# Editing an antibody against a chemoreceptor zinc-binding domain

The target was a chemoreceptor zinc-binding domain-containing protein from Rhodospirillales. Its site was largely helical, mixing hydrophobic and charged side chains, with loops at the edges.

Target sequence: MIDISKARLVHLRWLLQLEKKIRHESAPALESCRTCELGKWIYSEALEKYSAYPEISFLEKRHRHFHETADILVKLFSERNFVEAEVALDELKRDSQDLIFMLTMFEYRYTGFNETS

Starting antibody Fv: VH: EVQLVQSGAEVKKPGASVKVSCKASGYTFTRNNMHWVRQAPGQGLEWIGGIFPREGLSKYRQKFQGRVTMTADTSTSTVYMELSSLRSEDTAVYYCARLKIRRKKKKVSTYFDVWGQGTLVTVSS VL: DVQVTQSPSSLSASVGDRVTITCRSSQSDPKYKDHNFISWYLHKPGKAPQLLIYENSKRASGVPDRFSGSGSGTDFTLTISSLQPEDFATYYCMQFWLPVVTFGQGTKVEIK

The predicted pose of the binder on its target:
Amino acid sequence: MIDISKARLVHLRWLLQLEKKIRHESAPALESCRTCELGKWIYSEALEKYSAYPEISFLEKRHRHFHETADILVKLFSERNFVEAEVALDELKRDSQDLIFMLTMFEYRYTGFNETS
Amino acid sequence: EVQLVQSGAEVKKPGASVKVSCKASGYTFTRNNMHWVRQAPGQGLEWIGGIFPREGLSKYRQKFQGRVTMTADTSTSTVYMELSSLRSEDTAVYYCARLKIRRKKKKVSTYFDVWGQGTLVTVSS
Amino acid sequence: DVQVTQSPSSLSASVGDRVTITCRSSQSDPKYKDHNFISWYLHKPGKAPQLLIYENSKRASGVPDRFSGSGSGTDFTLTISSLQPEDFATYYCMQFWLPVVTFGQGTKVEIK
Repeated sequence: MIDISKARLVHLRWLLQLEKKIRHESAPALESCRTCELGKWIYSEALEKYSAYPEISFLEKRHRHFHETADILVKLFSERNFVEAEVALDELKRDSQDLIFMLTMFEYRYTGFNETS
Repeated sequence: EVQLVQSGAEVKKPGASVKVSCKASGYTFTRNNMHWVRQAPGQGLEWIGGIFPREGLSKYRQKFQGRVTMTADTSTSTVYMELSSLRSEDTAVYYCARLKIRRKKKKVSTYFDVWGQGTLVTVSS
Repeated sequence: DVQVTQSPSSLSASVGDRVTITCRSSQSDPKYKDHNFISWYLHKPGKAPQLLIYENSKRASGVPDRFSGSGSGTDFTLTISSLQPEDFATYYCMQFWLPVVTFGQGTKVEIK
């Protein structure tokens, strides 16, 4: 069972570390969308458990796209195409914000967290 | 009773920024999502974006991405919307609204149940 | 992004008339079309928008029973059974389809 609050923090830290490595011109090895903590939860549990809710399909697609963008960023960096790498990094940051928002909305919509007092 | 009370009208020049506040009362501020909607003269309602006050997380309509920032102060139960690089087209009444989530038999509906009184922002050259 | 299209954009009516406004969602995936939920709002100049109908057909608290909502799938209707003087306003439908909120273009109901 994933802790959505923890998954958000791990994801944010991962992005900050990637940005730091890119700015120091090192190329990290990246987890796939299936092997990171969020990916393990999506593909082993969430897609089946929440199959009736369109939001889980949107989350899977957005998470997969985030990893695709990250792979492109690392490739551009390894080719020393730093101008396009900065563009890809900006896109990755926006994808990350959208992904985190979707996770948070999913928590509010499907765990009963959103209550009026 | 649930209330959303907004800051007063603003007059700005093109290129400036405006920051509108929305103070919430009568409900658990940190367990609810807050959105901003505007209406320019002669136009319909236009969604700007929303914020989760507890997490400080926001999502903006793409057209406003890069010009809008939403923040929340949980100690005062207040949400802020700041719009930068103002143009005459940004002249509008700006509303905050609480997003309500209702769950029923594996289906979820979402709607705005409470609105602020509105804040007129006028951008004139 | 999901769009919702309102019809008509405006109408003229007299007190006592039956008024019907329609809203159509572009979210037509058969797997999820039972997850389309529309809410309806009334908006007068100088006033905040007011929730009338949520979850397609449920009246908000304090809303008179002359307002009713219906529809499912992609087609939804707001009906005012007997128009009153205070009902001359602009009406909006809205759909939330994660992560986006979409309003219809609005329907202005004017006195004839």

Every structure and outcome here was computed, and none was measured. Binder residues carry HC for the heavy chain or LC for the light chain, while unprefixed residues belong to the target. Numbering is sequential along each chain. Each round was compared with the baseline, the best design up to that point.

## Round 1: HC R54T

Relative to the baseline, HC R54T made the predicted interaction weaker. The CDR-H2 arginine had rested against target F113, whereas threonine, probably too short to reach, made no lasting contact. The backbone hydrogen bond from HC T30 to Y108 also disappeared. Arginine stayed.

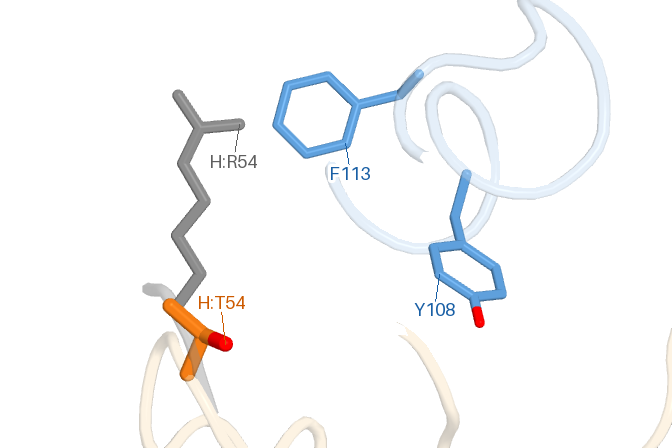
HC R54T near target Y108 and F113, with the old side chain gray, the new one orange and target residues blue. Throughout, dashed lines are the polar contacts of just the one model drawn; the text follows the consensus of the predictions, so the two can differ.

## Round 2: HC K59V and HC V108I

The variant carrying HC K59V and HC V108I was inferior in predicted binding and was dropped. In CDR-H2, HC K59 had formed a salt bridge with D98 and touched F101. In CDR-H3, HC V108 had lain against R109 and Y110. The variant could not be placed reliably, so losing the salt bridge was only one possible cause.

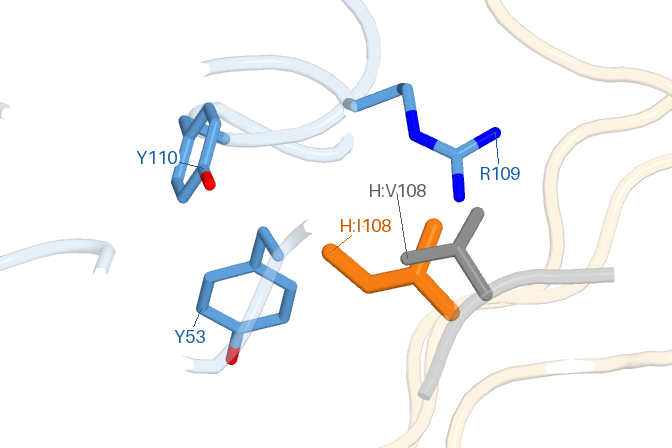
HC V108I with target Y53, R109 and Y110.

## Round 3: HC G50R and HC F52L

HC G50R with HC F52L gave a far looser predicted binder, and neither was kept. The ring of HC F52 had covered F101, T104, M105 and Y108, while HC G50 had no steady contact. No dependable arrangement emerged for the variant. Leucine may have covered this patch poorly, or arginine may have crowded the space beside it.

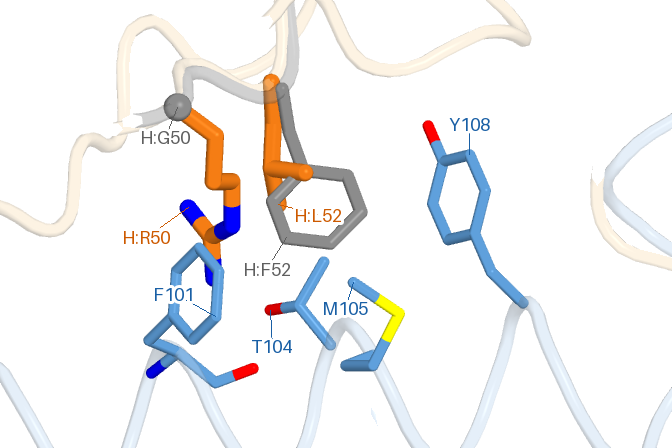
HC F52L and HC G50R laid onto the earlier pose, with target F101, T104, M105 and Y108.

## Round 4: HC R31I and LC W97V

HC R31I and LC W97V left the modelled interaction neither stronger nor weaker. The isoleucine lost arginine's contacts with F113 but kept a backbone hydrogen bond to N114. The valine still reached F58 but not P54. New contacts elsewhere, including LC P99 against M102, may have compensated. The baseline stood.

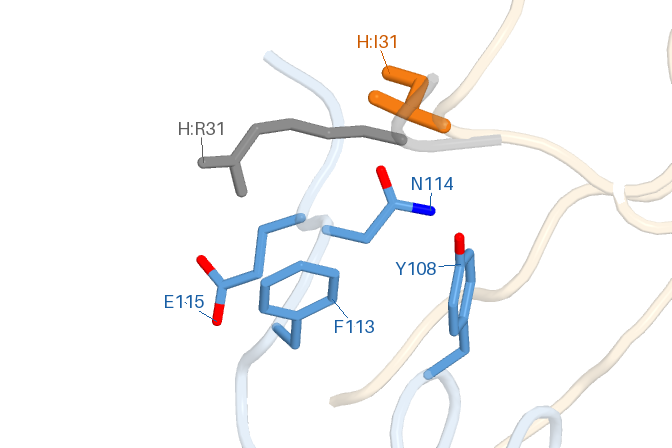
HC R31I with target Y108, F113, N114 and E115.

## Round 5: LC H35Q

Set against the baseline, LC H35Q was indistinguishable in predicted binding and was not adopted. This CDR-L1 position lost a hydrogen bond to the A52 backbone, stayed against P54 and added Y53, apparently an even trade.

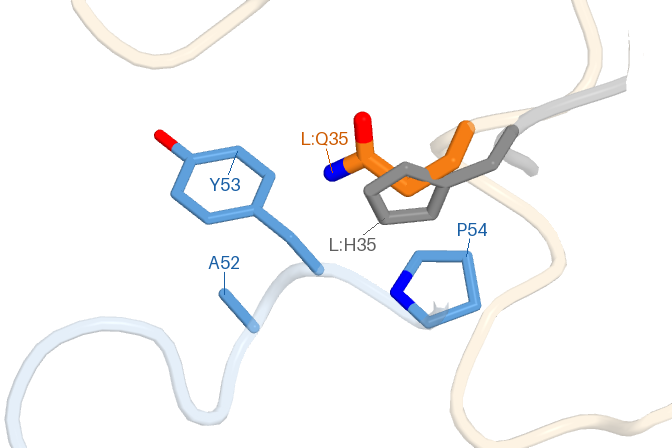
LC H35Q with target A52, Y53 and P54.

## Round 6: HC N32Y and LC L98V

HC N32Y with LC L98V gave a binder predicted to be about as tight as the baseline, which remained in place. The tyrosine leaned on N114 where asparagine had hydrogen-bonded to it. The valine kept E55 and M105 and added R109. Losses elsewhere, including the salt bridge from HC E55 to target R8, may have offset any gain.

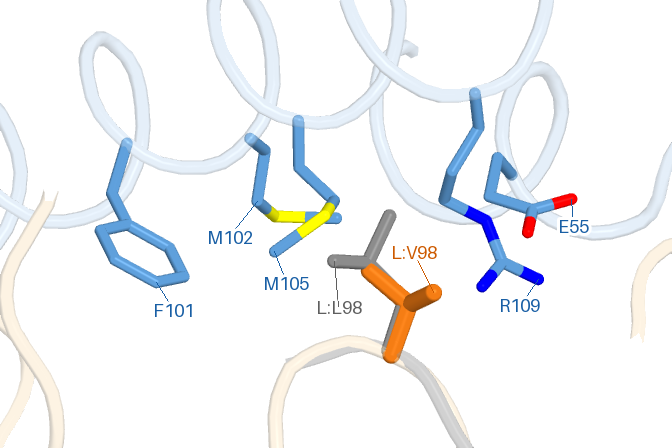
LC L98V with target E55, M105 and R109.

## Round 7: HC K106Y

HC K106Y made no clear difference to the predicted interaction and was set aside. Tyrosine kept lysine's contact with Y53 and extended to A52, suggesting that extra contact from this CDR-H3 position was worth little.

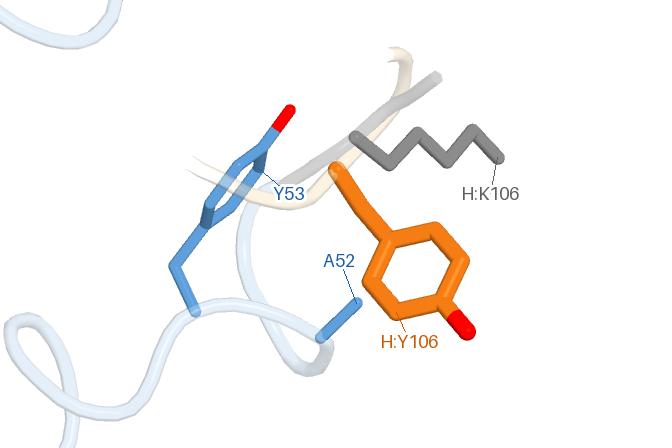
HC K106Y with target A52 and Y53.

## Round 8: LC P99G

The LC P99G variant was superior in predicted binding and became the baseline. Proline had sat against F101, while glycine only grazed F101 and M105, so direct contact did not explain the gain. Glycine's flexibility may have let CDR-L3 resettle, since neighbouring LC L98 moved from M105 to P54 and F58. HC R54 also gained a salt bridge with E107.

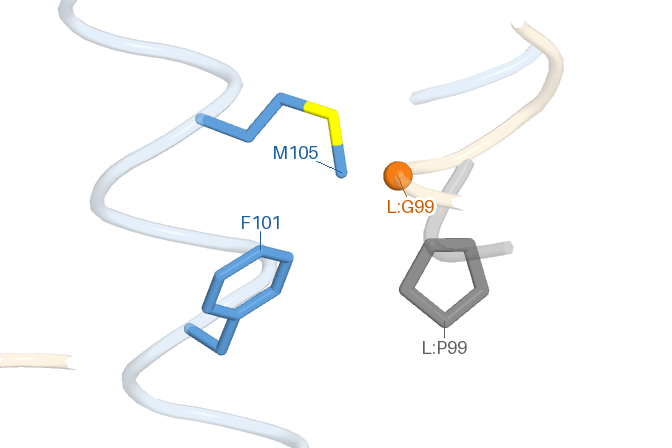
LC P99G with target F101 and M105.

## Round 9: LC H35Q and LC L98V

LC H35Q with LC L98V produced a tighter predicted binder, and both were carried forward. Local contacts actually thinned. Glutamine only brushed A52, giving up histidine's hydrogen bond there and its contact with Y53, while valine kept P54 and F58 but left E55. Elsewhere, HC K59 regained its salt bridge with D98.

Both edits had appeared in neutral variants earlier. Their benefit may have depended on each other or on the glycine now at LC 99.

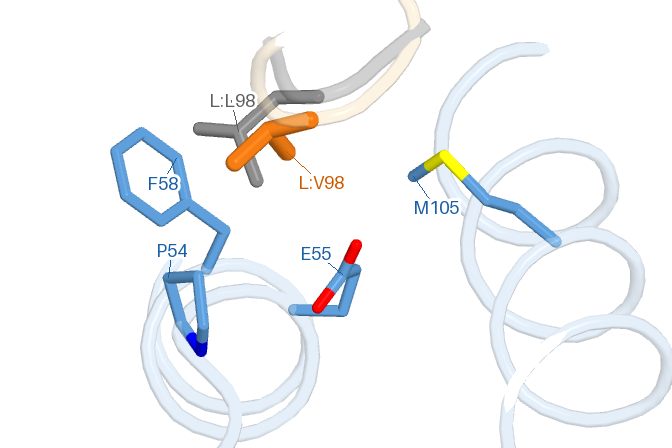
LC L98V with target P54, E55, F58 and M105.

## Round 10: HC I101S

Relative to the baseline, HC I101S made the predicted interaction far weaker and was rejected. The CDR-H3 isoleucine had nestled against Y108, R109 and N114. Small, polar serine probably could not fill that space, although the variant gave no trustworthy structure to confirm this.

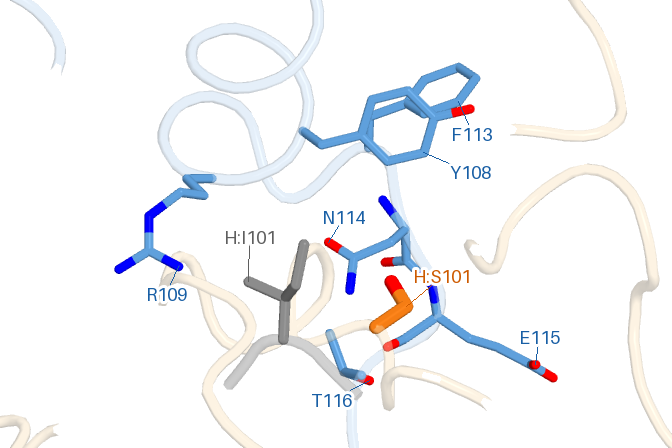
HC I101S laid onto the earlier pose, near target Y108, R109 and N114.

## Round 11: HC N33M

The HC N33M variant surpassed the baseline in predicted binding and replaced it. Asparagine in CDR-H1 had scarcely reached Y108, whereas methionine settled against F101 and M105. A longer, flexible, nonpolar side chain plausibly suited this hydrophobic patch. The gain came despite losing the HC K59 salt bridge and the backbone hydrogen bond from HC V108 to R109.

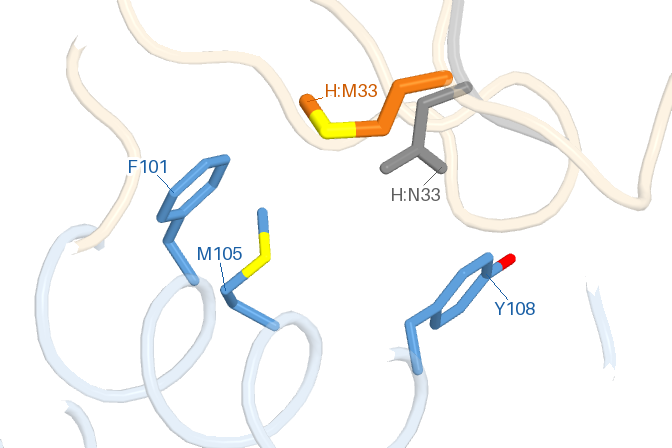
HC N33M with target F101, M105 and Y108.

## Round 12: HC K59F

HC K59F yielded a looser predicted binder, so lysine stayed. Both side chains touched F101, but with phenylalanine present, HC M33 lost its own contact there. The ring may have competed for space. Like the valine tried earlier, it also removed any chance of a salt bridge with D98, though this baseline lacked one.

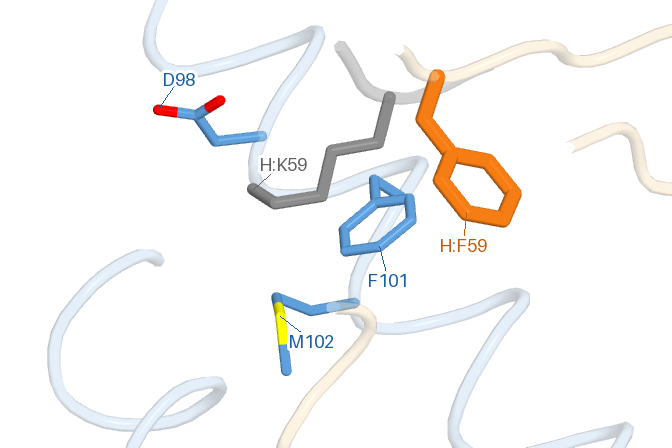
HC K59F with target D98, F101 and M102.

## Round 13: HC M33Y and HC E55V

Together, HC M33Y and HC E55V made the modelled interaction far weaker, and both were discarded. Tyrosine kept methionine's partners, adding Y108 and a hydrogen bond to the M105 backbone, but HC F52 lost F101 and M105. Valine gave up glutamate's contact with T104 and its hydrogen bond to Y108, offering no replacement. Crowding by tyrosine, loss of glutamate or both could have been responsible.

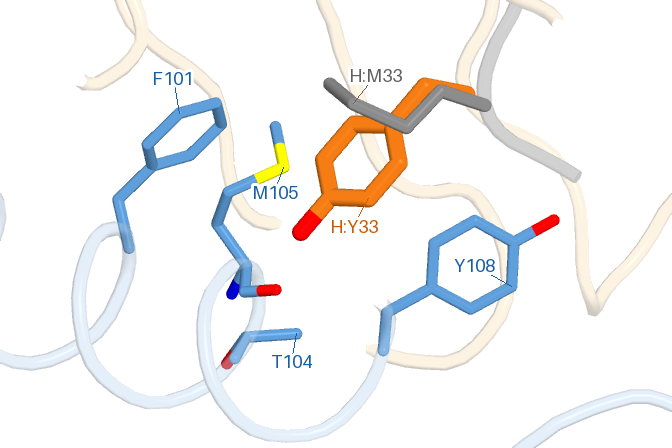
HC M33Y with target F101, T104, M105 and Y108.

## Round 14: HC N32Y and HC L57V

The variant with HC N32Y and HC L57V was superior in predicted binding, and both edits were kept. Asparagine had no stable contact in this baseline, while tyrosine lay against N114 and hydrogen-bonded to its backbone. Valine retained I100 and exchanged T104 for F101. LC Q35 also gained contact with Y53 and a hydrogen bond to R109. Neither edit was tested alone, so the credit could not be divided.

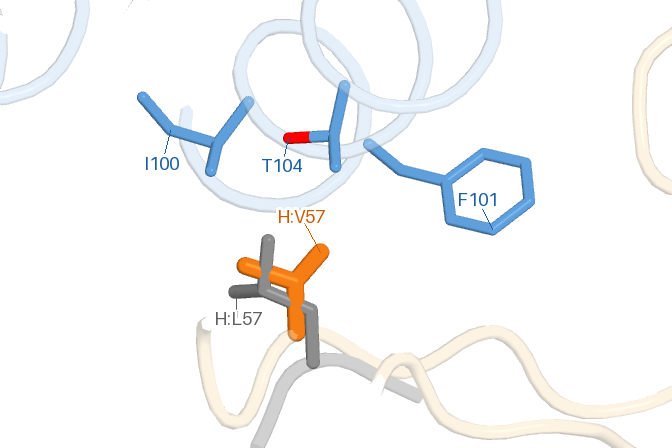
HC L57V with target I100, F101 and T104.

## The resulting design

The best design overall came from round 14 and was predicted to bind far better than the start. It carried HC N32Y, HC N33M, HC L57V, LC H35Q, LC L98V and LC P99G.

Final sequence: VH: EVQLVQSGAEVKKPGASVKVSCKASGYTFTRYMMHWVRQAPGQGLEWIGGIFPREGVSKYRQKFQGRVTMTADTSTSTVYMELSSLRSEDTAVYYCARLKIRRKKKKVSTYFDVWGQGTLVTVSS VL: DVQVTQSPSSLSASVGDRVTITCRSSQSDPKYKDQNFISWYLHKPGKAPQLLIYENSKRASGVPDRFSGSGSGTDFTLTISSLQPEDFATYYCMQFWVGVVTFGQGTKVEIK

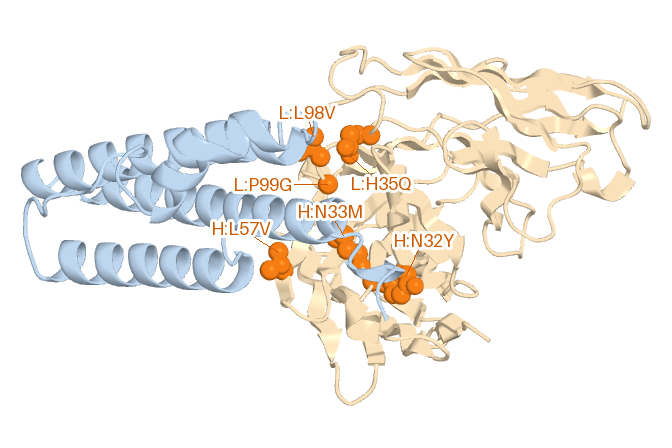
The final complex, with the target pale blue, the binder pale orange and side chains that differ from the start as orange spheres.

## What the target wanted

The predictions favored nonpolar cover over the helical face from I100 to R109: an aromatic ring at HC 52, flexible methionine at HC 33 and a branched hydrophobic side chain at HC 101. Around it, they favored keeping charged residues, with HC K59 near D98, HC E55 near R8 and Y108, and HC R54 reaching F113.

They also favored glycine at LC 99, followed by glutamine at LC 35 paired with valine at LC 98, and tyrosine at HC 32 paired with valine at HC 57. The changes to avoid were small polar residues at HC 54 or HC 101 and a hydrophobic replacement at HC 59. Less certainly, because they were tested only in pairs, the predictions argued against bulky residues at HC 33 or HC 50 and against removing the HC 52 ring or the HC 55 glutamate.